Mutating an Antibody Fv Against a Streptomycetaceae SH3b Domain Protein

The target was an SH3b domain-containing protein from Streptomycetaceae, and the sequence used may be only one domain of it. The site took in a short helix, the acidic loop after it, parts of the domain's strands and the loop at the C terminus.

Target sequence: MAMDEHTDIATDATTDATTDAAADVSEDVAALAGSDDVTRYPIAPGYRVNVRTGPGTKYGIVRTLPYGMKIPVYCQKPGERVTGPYGTSNIWDNIANGQFVADAYVHTGSDGYIAPRCD

Starting antibody Fv: VH: EVQLVQSGAEVKKPGESLKISCKGSGYTSTINRIGWVRQMPGKGLEWMGVIYLENSFTRYSPSFQGQVTISADKSISTAYLQWSSLKASDTAMYYCARIISVRYRKRQQYFIYVWGKGTTVTVSS VL: QSVLTQPPSASGTPGQRVTISCSGSSSNIGDSLVYWYQQLPGTAPKLFIYRNNKRPSGVPDRFSGSKSGTSASLAISGLRSEDEADYYCAAYDGSLSLIVFGTGTKVTVL

This is the structural model for those sequences.
Amino acid sequence: MAMDEHTDIATDATTDATTDAAADVSEDVAALAGSDDVTRYPIAPGYRVNVRTGPGTKYGIVRTLPYGMKIPVYCQKPGERVTGPYGTSNIWDNIANGQFVADAYVHTGSDGYIAPRCD
Amino acid sequence: EVQLVQSGAEVKKPGESLKISCKGSGYTSTINRIGWVRQMPGKGLEWMGVIYLENSFTRYSPSFQGQVTISADKSISTAYLQWSSLKASDTAMYYCARIISVRYRKRQQYFIYVWGKGTTVTVSS
Amino acid sequence: QSVLTQPPSASGTPGQRVTISCSGSSSNIGDSLVYWYQQLPGTAPKLFIYRNNKRPSGVPDRFSGSKSGTSASLAISGLRSEDEADYYCAAYDGSLSLIVFGTGTKVTVL
């Protein structure tokens, strides 16, 4: 991911509202029944990111995201290896039906999978 | 205050099709995901899969992939579980459940917040 | 398909303490929060413990949960006849991207 470029960027992992087990950070009771939505993540600052019909740059472009857009990540799957501001990754993020974005351009705060694998 | 209303009990013969439903109702918060759980007579709970109502994204347990279809109608906050050809081994209680996502250790994790009352499906000759 | 292991049964007399173990792996209990559900005969399961050790409103304080490593435990102190039910642990398995259930424990009050 982008960590090789910025040793102290820490991936802005602060997007994770909870850290370790409940003993370290108590989750608000409202989270049981409160706002429950798909977590949204910003695309890398200063980039417009292409949305593809599949998990690779060989797939057609559906649209290009506006600067600073926060996108939902419904599921993730492996695909083409891409190098971006957050590092090198083969993870692709499903953001809508038939729409994928390279995870290397998405600030998830993690180098790995943060959402369910796509079927 | 009722959150999930499941369709009524079904008695079917092998080979017949079936579609059962689970509707979000009352003055509950927005329901984003509905999951399905099977419980065969005298047995434990089995996770079948989940659907996002917004866009019909589904994730099936491998044991149920290709065996059932989970679908949704977002406009009426309803999820469905469907068989194209029932078998006697499909005889079970089927629960729907409201699925909540929490973020823990930098990942989304699901848990079952609320269960429906269940739909009994009996498949016999 | 991954399953969390529970003893098939546990029993006690009124007033006794009963514990139910739940054994999993690093991909589920080790990295995920643990939940417990009570299923009274003929009824749907009901959330009794969330986030390892918390009780929803309305669950008696004699129920407690804990987690250590890849295992979790539910304890019922001061066992009562109405506690006779099946109990299931559950956790999200991150490698499978699925909820996994325990095998279930029937608690009998003698």

None of these antibodies was made or assayed, and every structure and binding effect was computed. Residues are numbered sequentially along each chain, without an antibody numbering scheme. The prefixes H: and L: mark the heavy and light chains, and unprefixed residues belong to the target. Each candidate was built on the best design so far, called the baseline, and compared with it.

The first candidate combined H:Arg33Val with L:Ser97Arg. H:Arg33, in CDR-H1, had formed a salt bridge with Asp36, while L:Ser97, in CDR-L3, had rested on Pro116 and hydrogen-bonded to the Arg117 backbone. For this pair, predicted binding became far worse, and the baseline stood. No reliable pose emerged. Valine cannot pair with a carboxylate, and the new arginine may have been too bulky or too positive beside Arg117, so either could have been responsible.

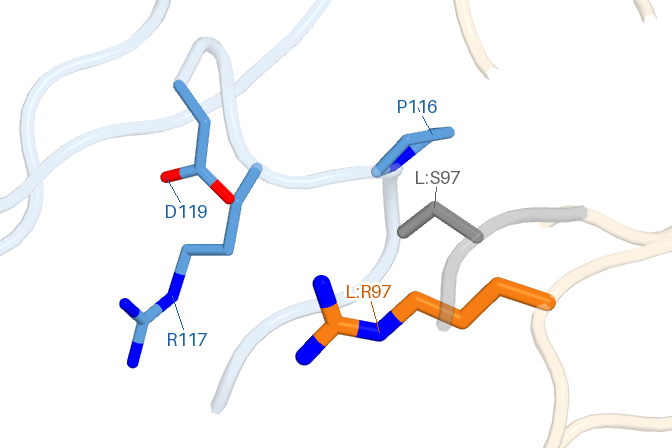
L:Ser97Arg is shown with Pro116, Arg117 and Asp119, with the old side chain in gray, the new one in orange and target residues in blue. In every panel, a dashed line is a polar contact in that particular model; the text counts only contacts that most of the models share.

H:Arg59Gln changed a CDR-H2 residue that had made a salt bridge with Asp119. The model estimated that it boosted binding, and it was carried forward. The glutamine hydrogen-bonded to the Arg117 backbone, and the pose shifted. H:Glu54 gained a salt bridge with Arg40, and both H:Glu54 and H:Asn55 gained hydrogen bonds to Tyr74, while the contacts of H:Tyr60 with Asp119, H:Arg103 with Tyr41 and H:Gln108 with Thr39 weakened or disappeared. The shorter, neutral side chain probably let CDR-H2 settle into a fit worth more than the original ion pair.

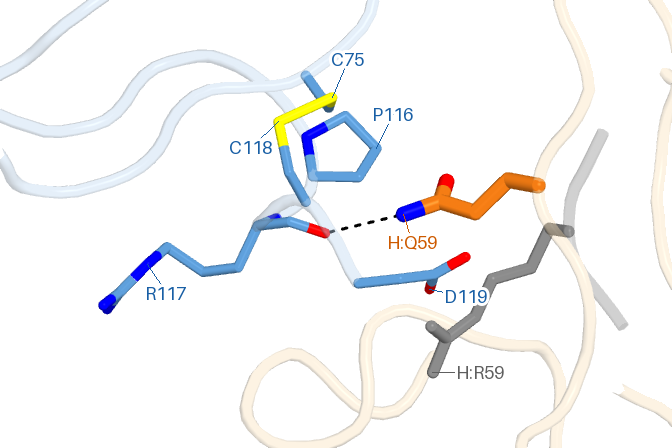
H:Arg59Gln is shown with Cys75 and Pro116 through Asp119.

H:Lys106Glu reversed the charge of a CDR-H3 residue that had paired with Asp8. With it introduced, much looser binding was expected, and it was dropped. The glutamate only grazed Gly109, Ser110 and Ile114. The pose moved, restoring the H:Gln108 bond to Thr39 but costing contacts with Glu27, Asn94 and Asn97. Repulsion from the target's acidic N-terminal stretch was a likely cause.

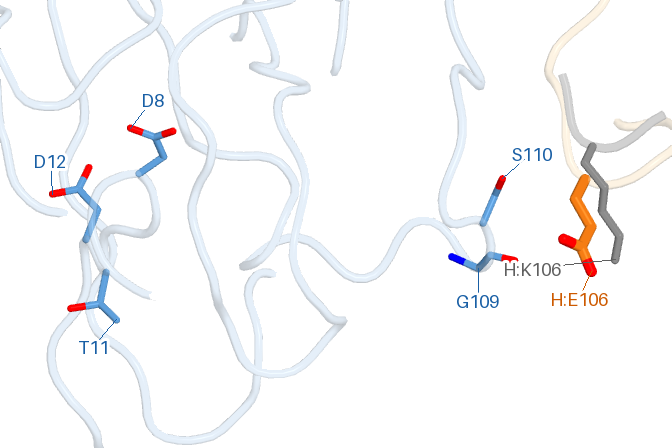
H:Lys106Glu is shown with Asp8, Thr11, Asp12, Gly109 and Ser110.

H:Gln108Arg altered a CDR-H3 residue whose backbone had hydrogen-bonded to that of Ile114. When it was put into the binder, predicted affinity fell, and the baseline was retained. The arginine kept the backbone bond, formed a salt bridge with Asp37, bonded to the Val73 backbone and lay against Ala115 and Pro116. However, the pose shifted as H:Ser101 and H:Arg103 also engaged Asp37. H:Asn32 lost its bond to the Asp36 backbone, H:Tyr52 left Val38, and H:Arg98 released Ala33. Those losses apparently outweighed the local gains.

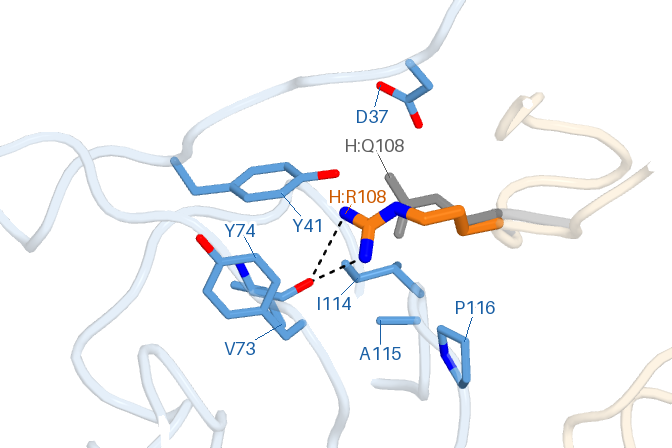
H:Gln108Arg is shown with Asp37, Val73, Ile114, Ala115 and Pro116, with the old binder laid onto the new pose.

H:Tyr52Ile replaced a CDR-H2 ring that had packed against Val38 and Tyr74. The computed verdict was that it hurt binding badly, and it was discarded. The complex had no dependable pose. Isoleucine is hydrophobic too, but its short, branched side chain probably could not span both residues as the flat ring had.

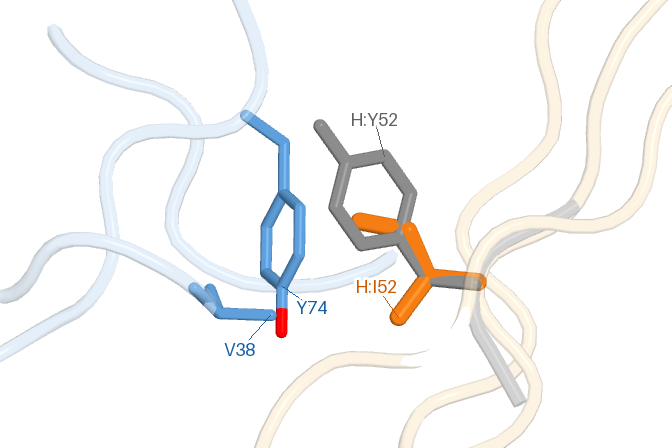
H:Tyr52Ile is shown with Val38 and Tyr74, with the variant laid onto the earlier design's pose.

The next candidate joined H:Arg33Leu, at the salt bridge with Asp36, to H:Ser56Thr, whose CDR-H2 serine had bonded to Asn97 through its backbone. This variant was predicted to bind far more weakly than the baseline and was not kept. The leucine lay against Asp37 and Val38, and the threonine made no lasting contact. In the shifted pose, H:Asn32 traded Asp36 for Asp37, and H:Glu54 lost Arg40. Leaving Asp36 without its charged partner plausibly contributed, although the threonine's share was unknown.

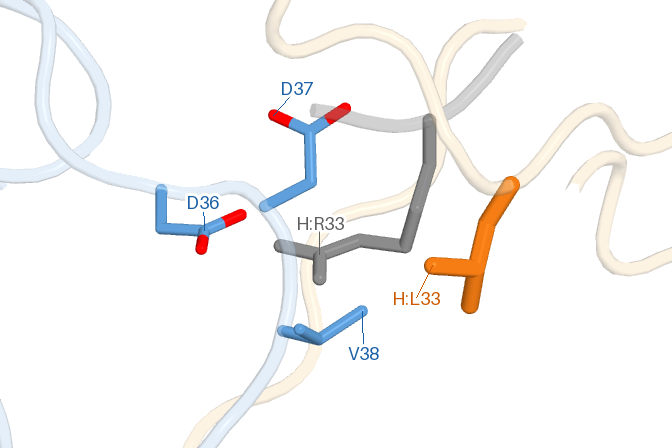
H:Arg33Leu is shown with Asp36, Asp37 and Val38.

H:Arg33Lys was then paired with H:Phe111Met. The arginine had bridged to Asp36, and the CDR-H3 phenylalanine had covered Val29 and Leu32 on the helix. Here, modelled binding became much worse, leaving the baseline unchanged. Lysine preserved the salt bridge, but methionine reached only Leu32, and the pose shifted with the loss of CDR-H2 contacts at Arg40, Tyr74 and Asn97. Keeping the charge was thus insufficient in this pair. The missing guanidinium group, the missing ring or both may have mattered.

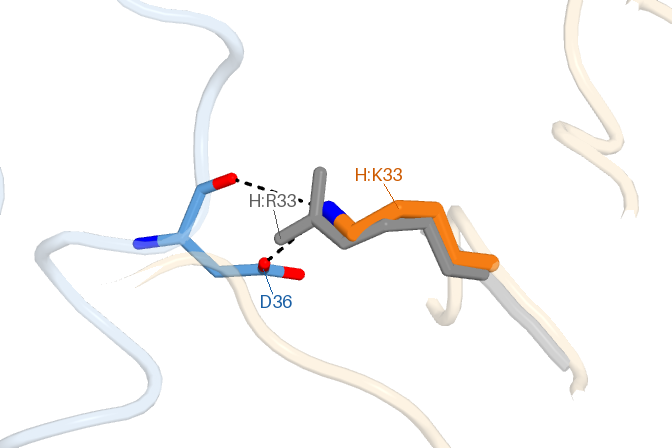
H:Arg33Lys is shown with Asp36, with the old binder laid onto the new pose.

L:Tyr92Trp enlarged a CDR-L3 ring that had rested on Pro116. The model estimated that it strengthened binding, and it joined H:Arg59Gln in the baseline. Tryptophan packed against the same proline and gained no new partner. Proline stacks well on aromatic faces, so the broader indole may simply have covered it better.

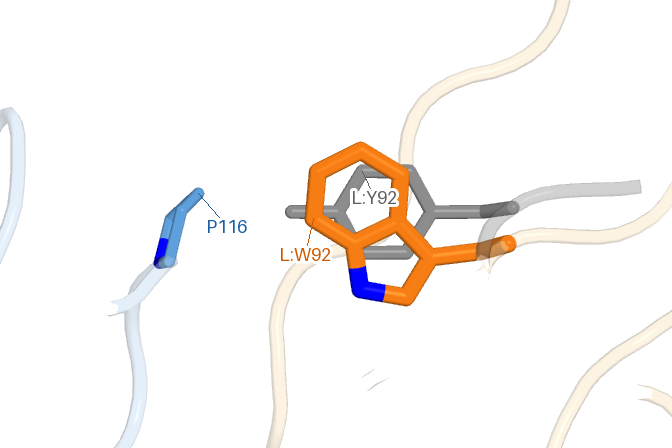
L:Tyr92Trp is shown with Pro116.

H:Arg98Ile changed a residue at the base of CDR-H3 that had hydrogen-bonded to the Ala33 backbone. Introducing it gave looser predicted binding, so it was set aside. Isoleucine found no steady partner, although H:Tyr60 regained its bond to Asp119. A short hydrocarbon side chain cannot donate a hydrogen bond, which probably explained the decline.

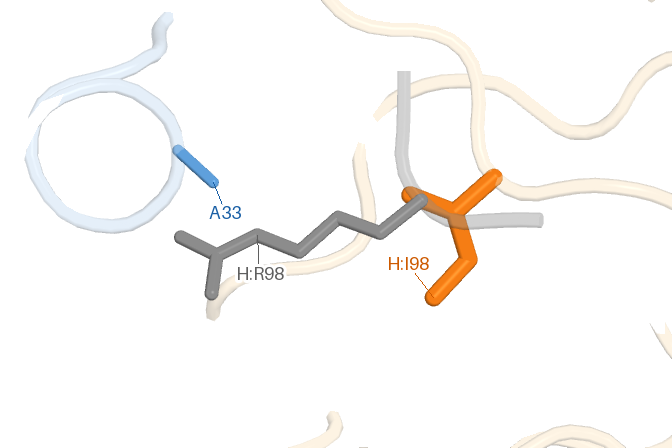
H:Arg98Ile is shown with Ala33.

H:Phe111Ser replaced the ring that, in this baseline, had packed against Val29. With serine in the binder, computed affinity fell steeply, and the baseline stayed. No credible pose was found. This single mutation suggested that the helix needed a large nonpolar partner, in keeping with the earlier methionine candidate.

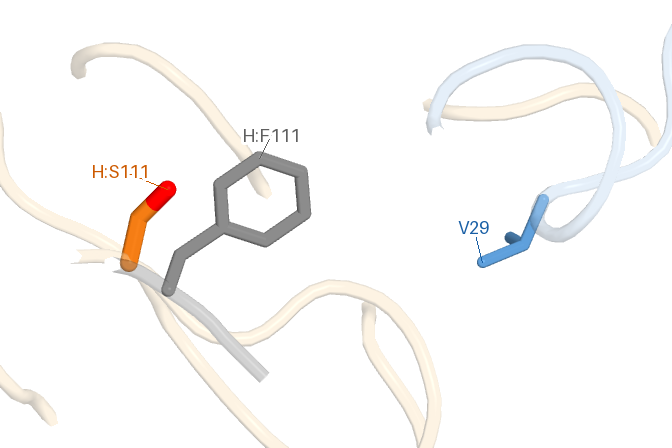
H:Phe111Ser is shown with Val29.

H:Arg33His and L:Trp92Ile together changed the partners of Asp36 and Pro116. The pair appeared, in the prediction, to harm binding severely and was rejected. Again the pose could not be placed with confidence. Histidine is shorter than arginine and mostly uncharged at neutral pH, while isoleucine offers proline no aromatic face. The two effects could not be separated.

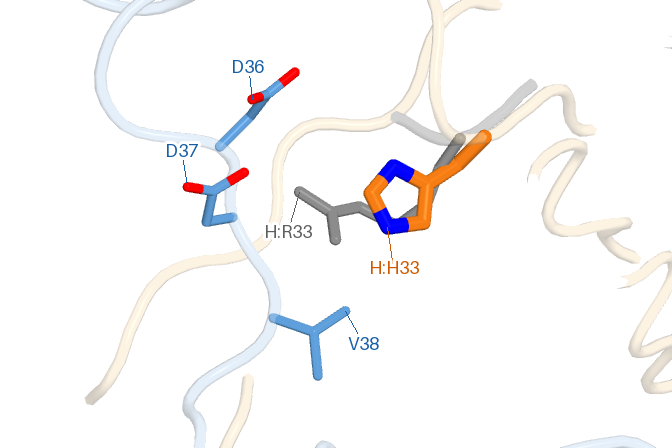
H:Arg33His is shown with Asp36, Asp37 and Val38.

L:Asn53Phe altered a CDR-L2 residue that had only brushed Asp24. The variant was expected to bind on a par with the baseline and was not adopted. The phenylalanine made no persistent contact, presumably because this position lay too far out on the rim.

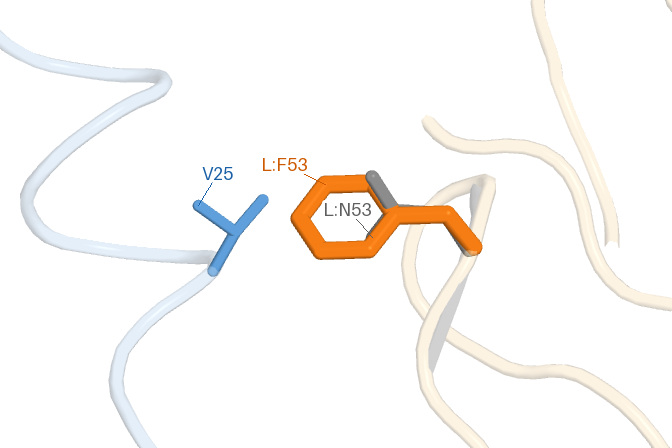
L:Asn53Phe is shown with Val25, with the old binder laid onto the new pose.

L:Arg55Leu, also in CDR-L2, replaced an arginine in glancing contact with Asp24, Val25 and Ser26. In this case, predicted binding stayed about where it was, and so did the baseline. Leucine had no steady contact, while elsewhere H:Arg33 gained a bond to the Asp37 backbone. The old charge had been near an aspartate without forming a salt bridge, so there was probably little to lose.

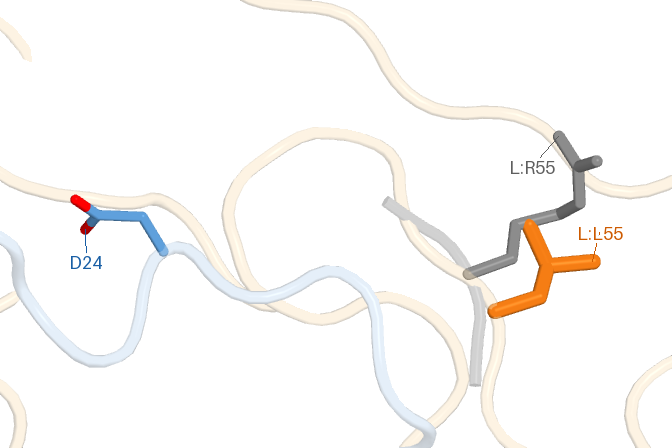
L:Arg55Leu is shown with Asp24.

H:Ile100Leu and H:Tyr104Arg both fell in CDR-H3, where the isoleucine had packed against Ala33 and Asp36 and the tyrosine against Asp16. The model estimated little change in binding, and neither was carried forward. Leucine kept both contacts and added Leu32, arginine merely skimmed Asp16, and H:Lys106 gained a bond to the Gly109 backbone. Both mutations may have been neutral, or a gain may have offset a loss.

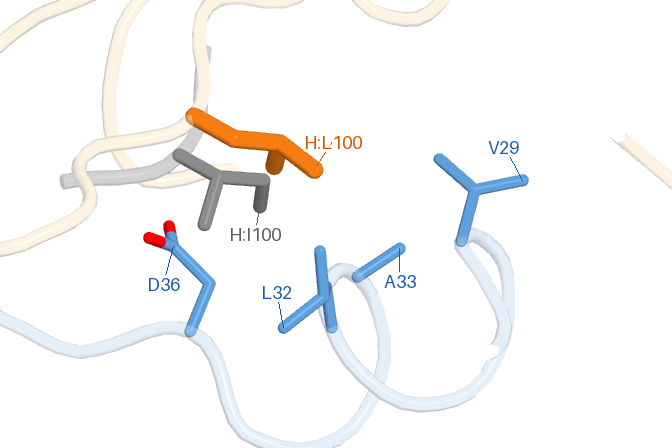
H:Ile100Leu is shown with Val29, Leu32, Ala33 and Asp36.

H:Asn32Tyr was combined with H:Gln108Arg. The CDR-H1 asparagine had hydrogen-bonded to the side chain and backbone of Asp36 and packed against Asp37 and Val38, while the glutamine had made its backbone bond with Ile114. With both introduced, tighter binding was predicted, and the candidate became the baseline. Tyrosine gave up the hydrogen bonds but lay along Asp36, Asp37 and Val38, and H:Arg33 gained a bond to the Asp37 backbone. H:Arg108 again engaged Val73, Ile114, Ala115 and Pro116, this time without the Asp37 salt bridge or the shift in pose. The tyrosine may have steadied the acidic loop so that the arginine's contacts came without their earlier cost. It was never tried alone, however, and L:Trp92 was also now present, so the credit belonged to the pair in this background.

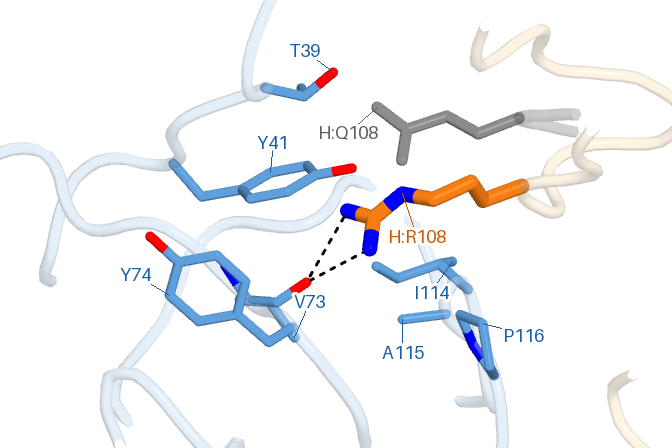
H:Gln108Arg is shown with Val73, Tyr74, Ile114, Ala115 and Pro116.

This was the best design overall. It carried H:Asn32Tyr, H:Arg59Gln, H:Gln108Arg and L:Tyr92Trp, had a confidently modelled interface, and was predicted to bind far better than the starting antibody.

Final antibody Fv: VH: EVQLVQSGAEVKKPGESLKISCKGSGYTSTIYRIGWVRQMPGKGLEWMGVIYLENSFTQYSPSFQGQVTISADKSISTAYLQWSSLKASDTAMYYCARIISVRYRKRRQYFIYVWGKGTTVTVSS VL: QSVLTQPPSASGTPGQRVTISCSGSSSNIGDSLVYWYQQLPGTAPKLFIYRNNKRPSGVPDRFSGSKSGTSASLAISGLRSEDEADYYCAAWDGSLSLIVFGTGTKVTVL

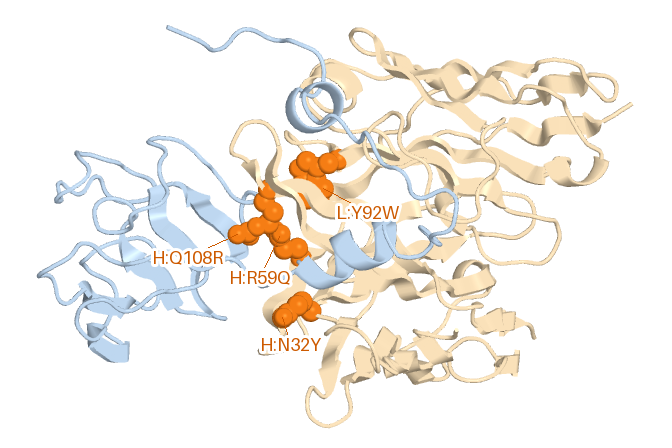
The whole final complex is shown with the target in pale blue, the binder in pale orange and the side chains that differ from the start as orange spheres.

The predictions favored aromatic side chains on the target's nonpolar patches: H:Phe111 on Val29 and Leu32, H:Tyr52 on Val38 and Tyr74, and L:Trp92 on Pro116. They favored keeping H:Arg33 opposite Asp36, although every replacement there came with a second mutation. Near the C terminus, neutral H:Gln59 bonding to the Arg117 backbone was preferred to an arginine reaching Asp119, and it accompanied the pairing of H:Glu54 with Arg40. H:Arg108 was favored in a design that also had H:Tyr32 along the acidic loop.

The changes to avoid were loss of the rings at H:52 and H:111, a negative charge at H:106, and replacement of the hydrogen-bonding H:Arg98 with a nonpolar residue. The rim positions L:53 and L:55 tolerated hydrophobic side chains but gained nothing from them. Throughout, the predictions rewarded a new contact only when the interface as a whole also fitted well.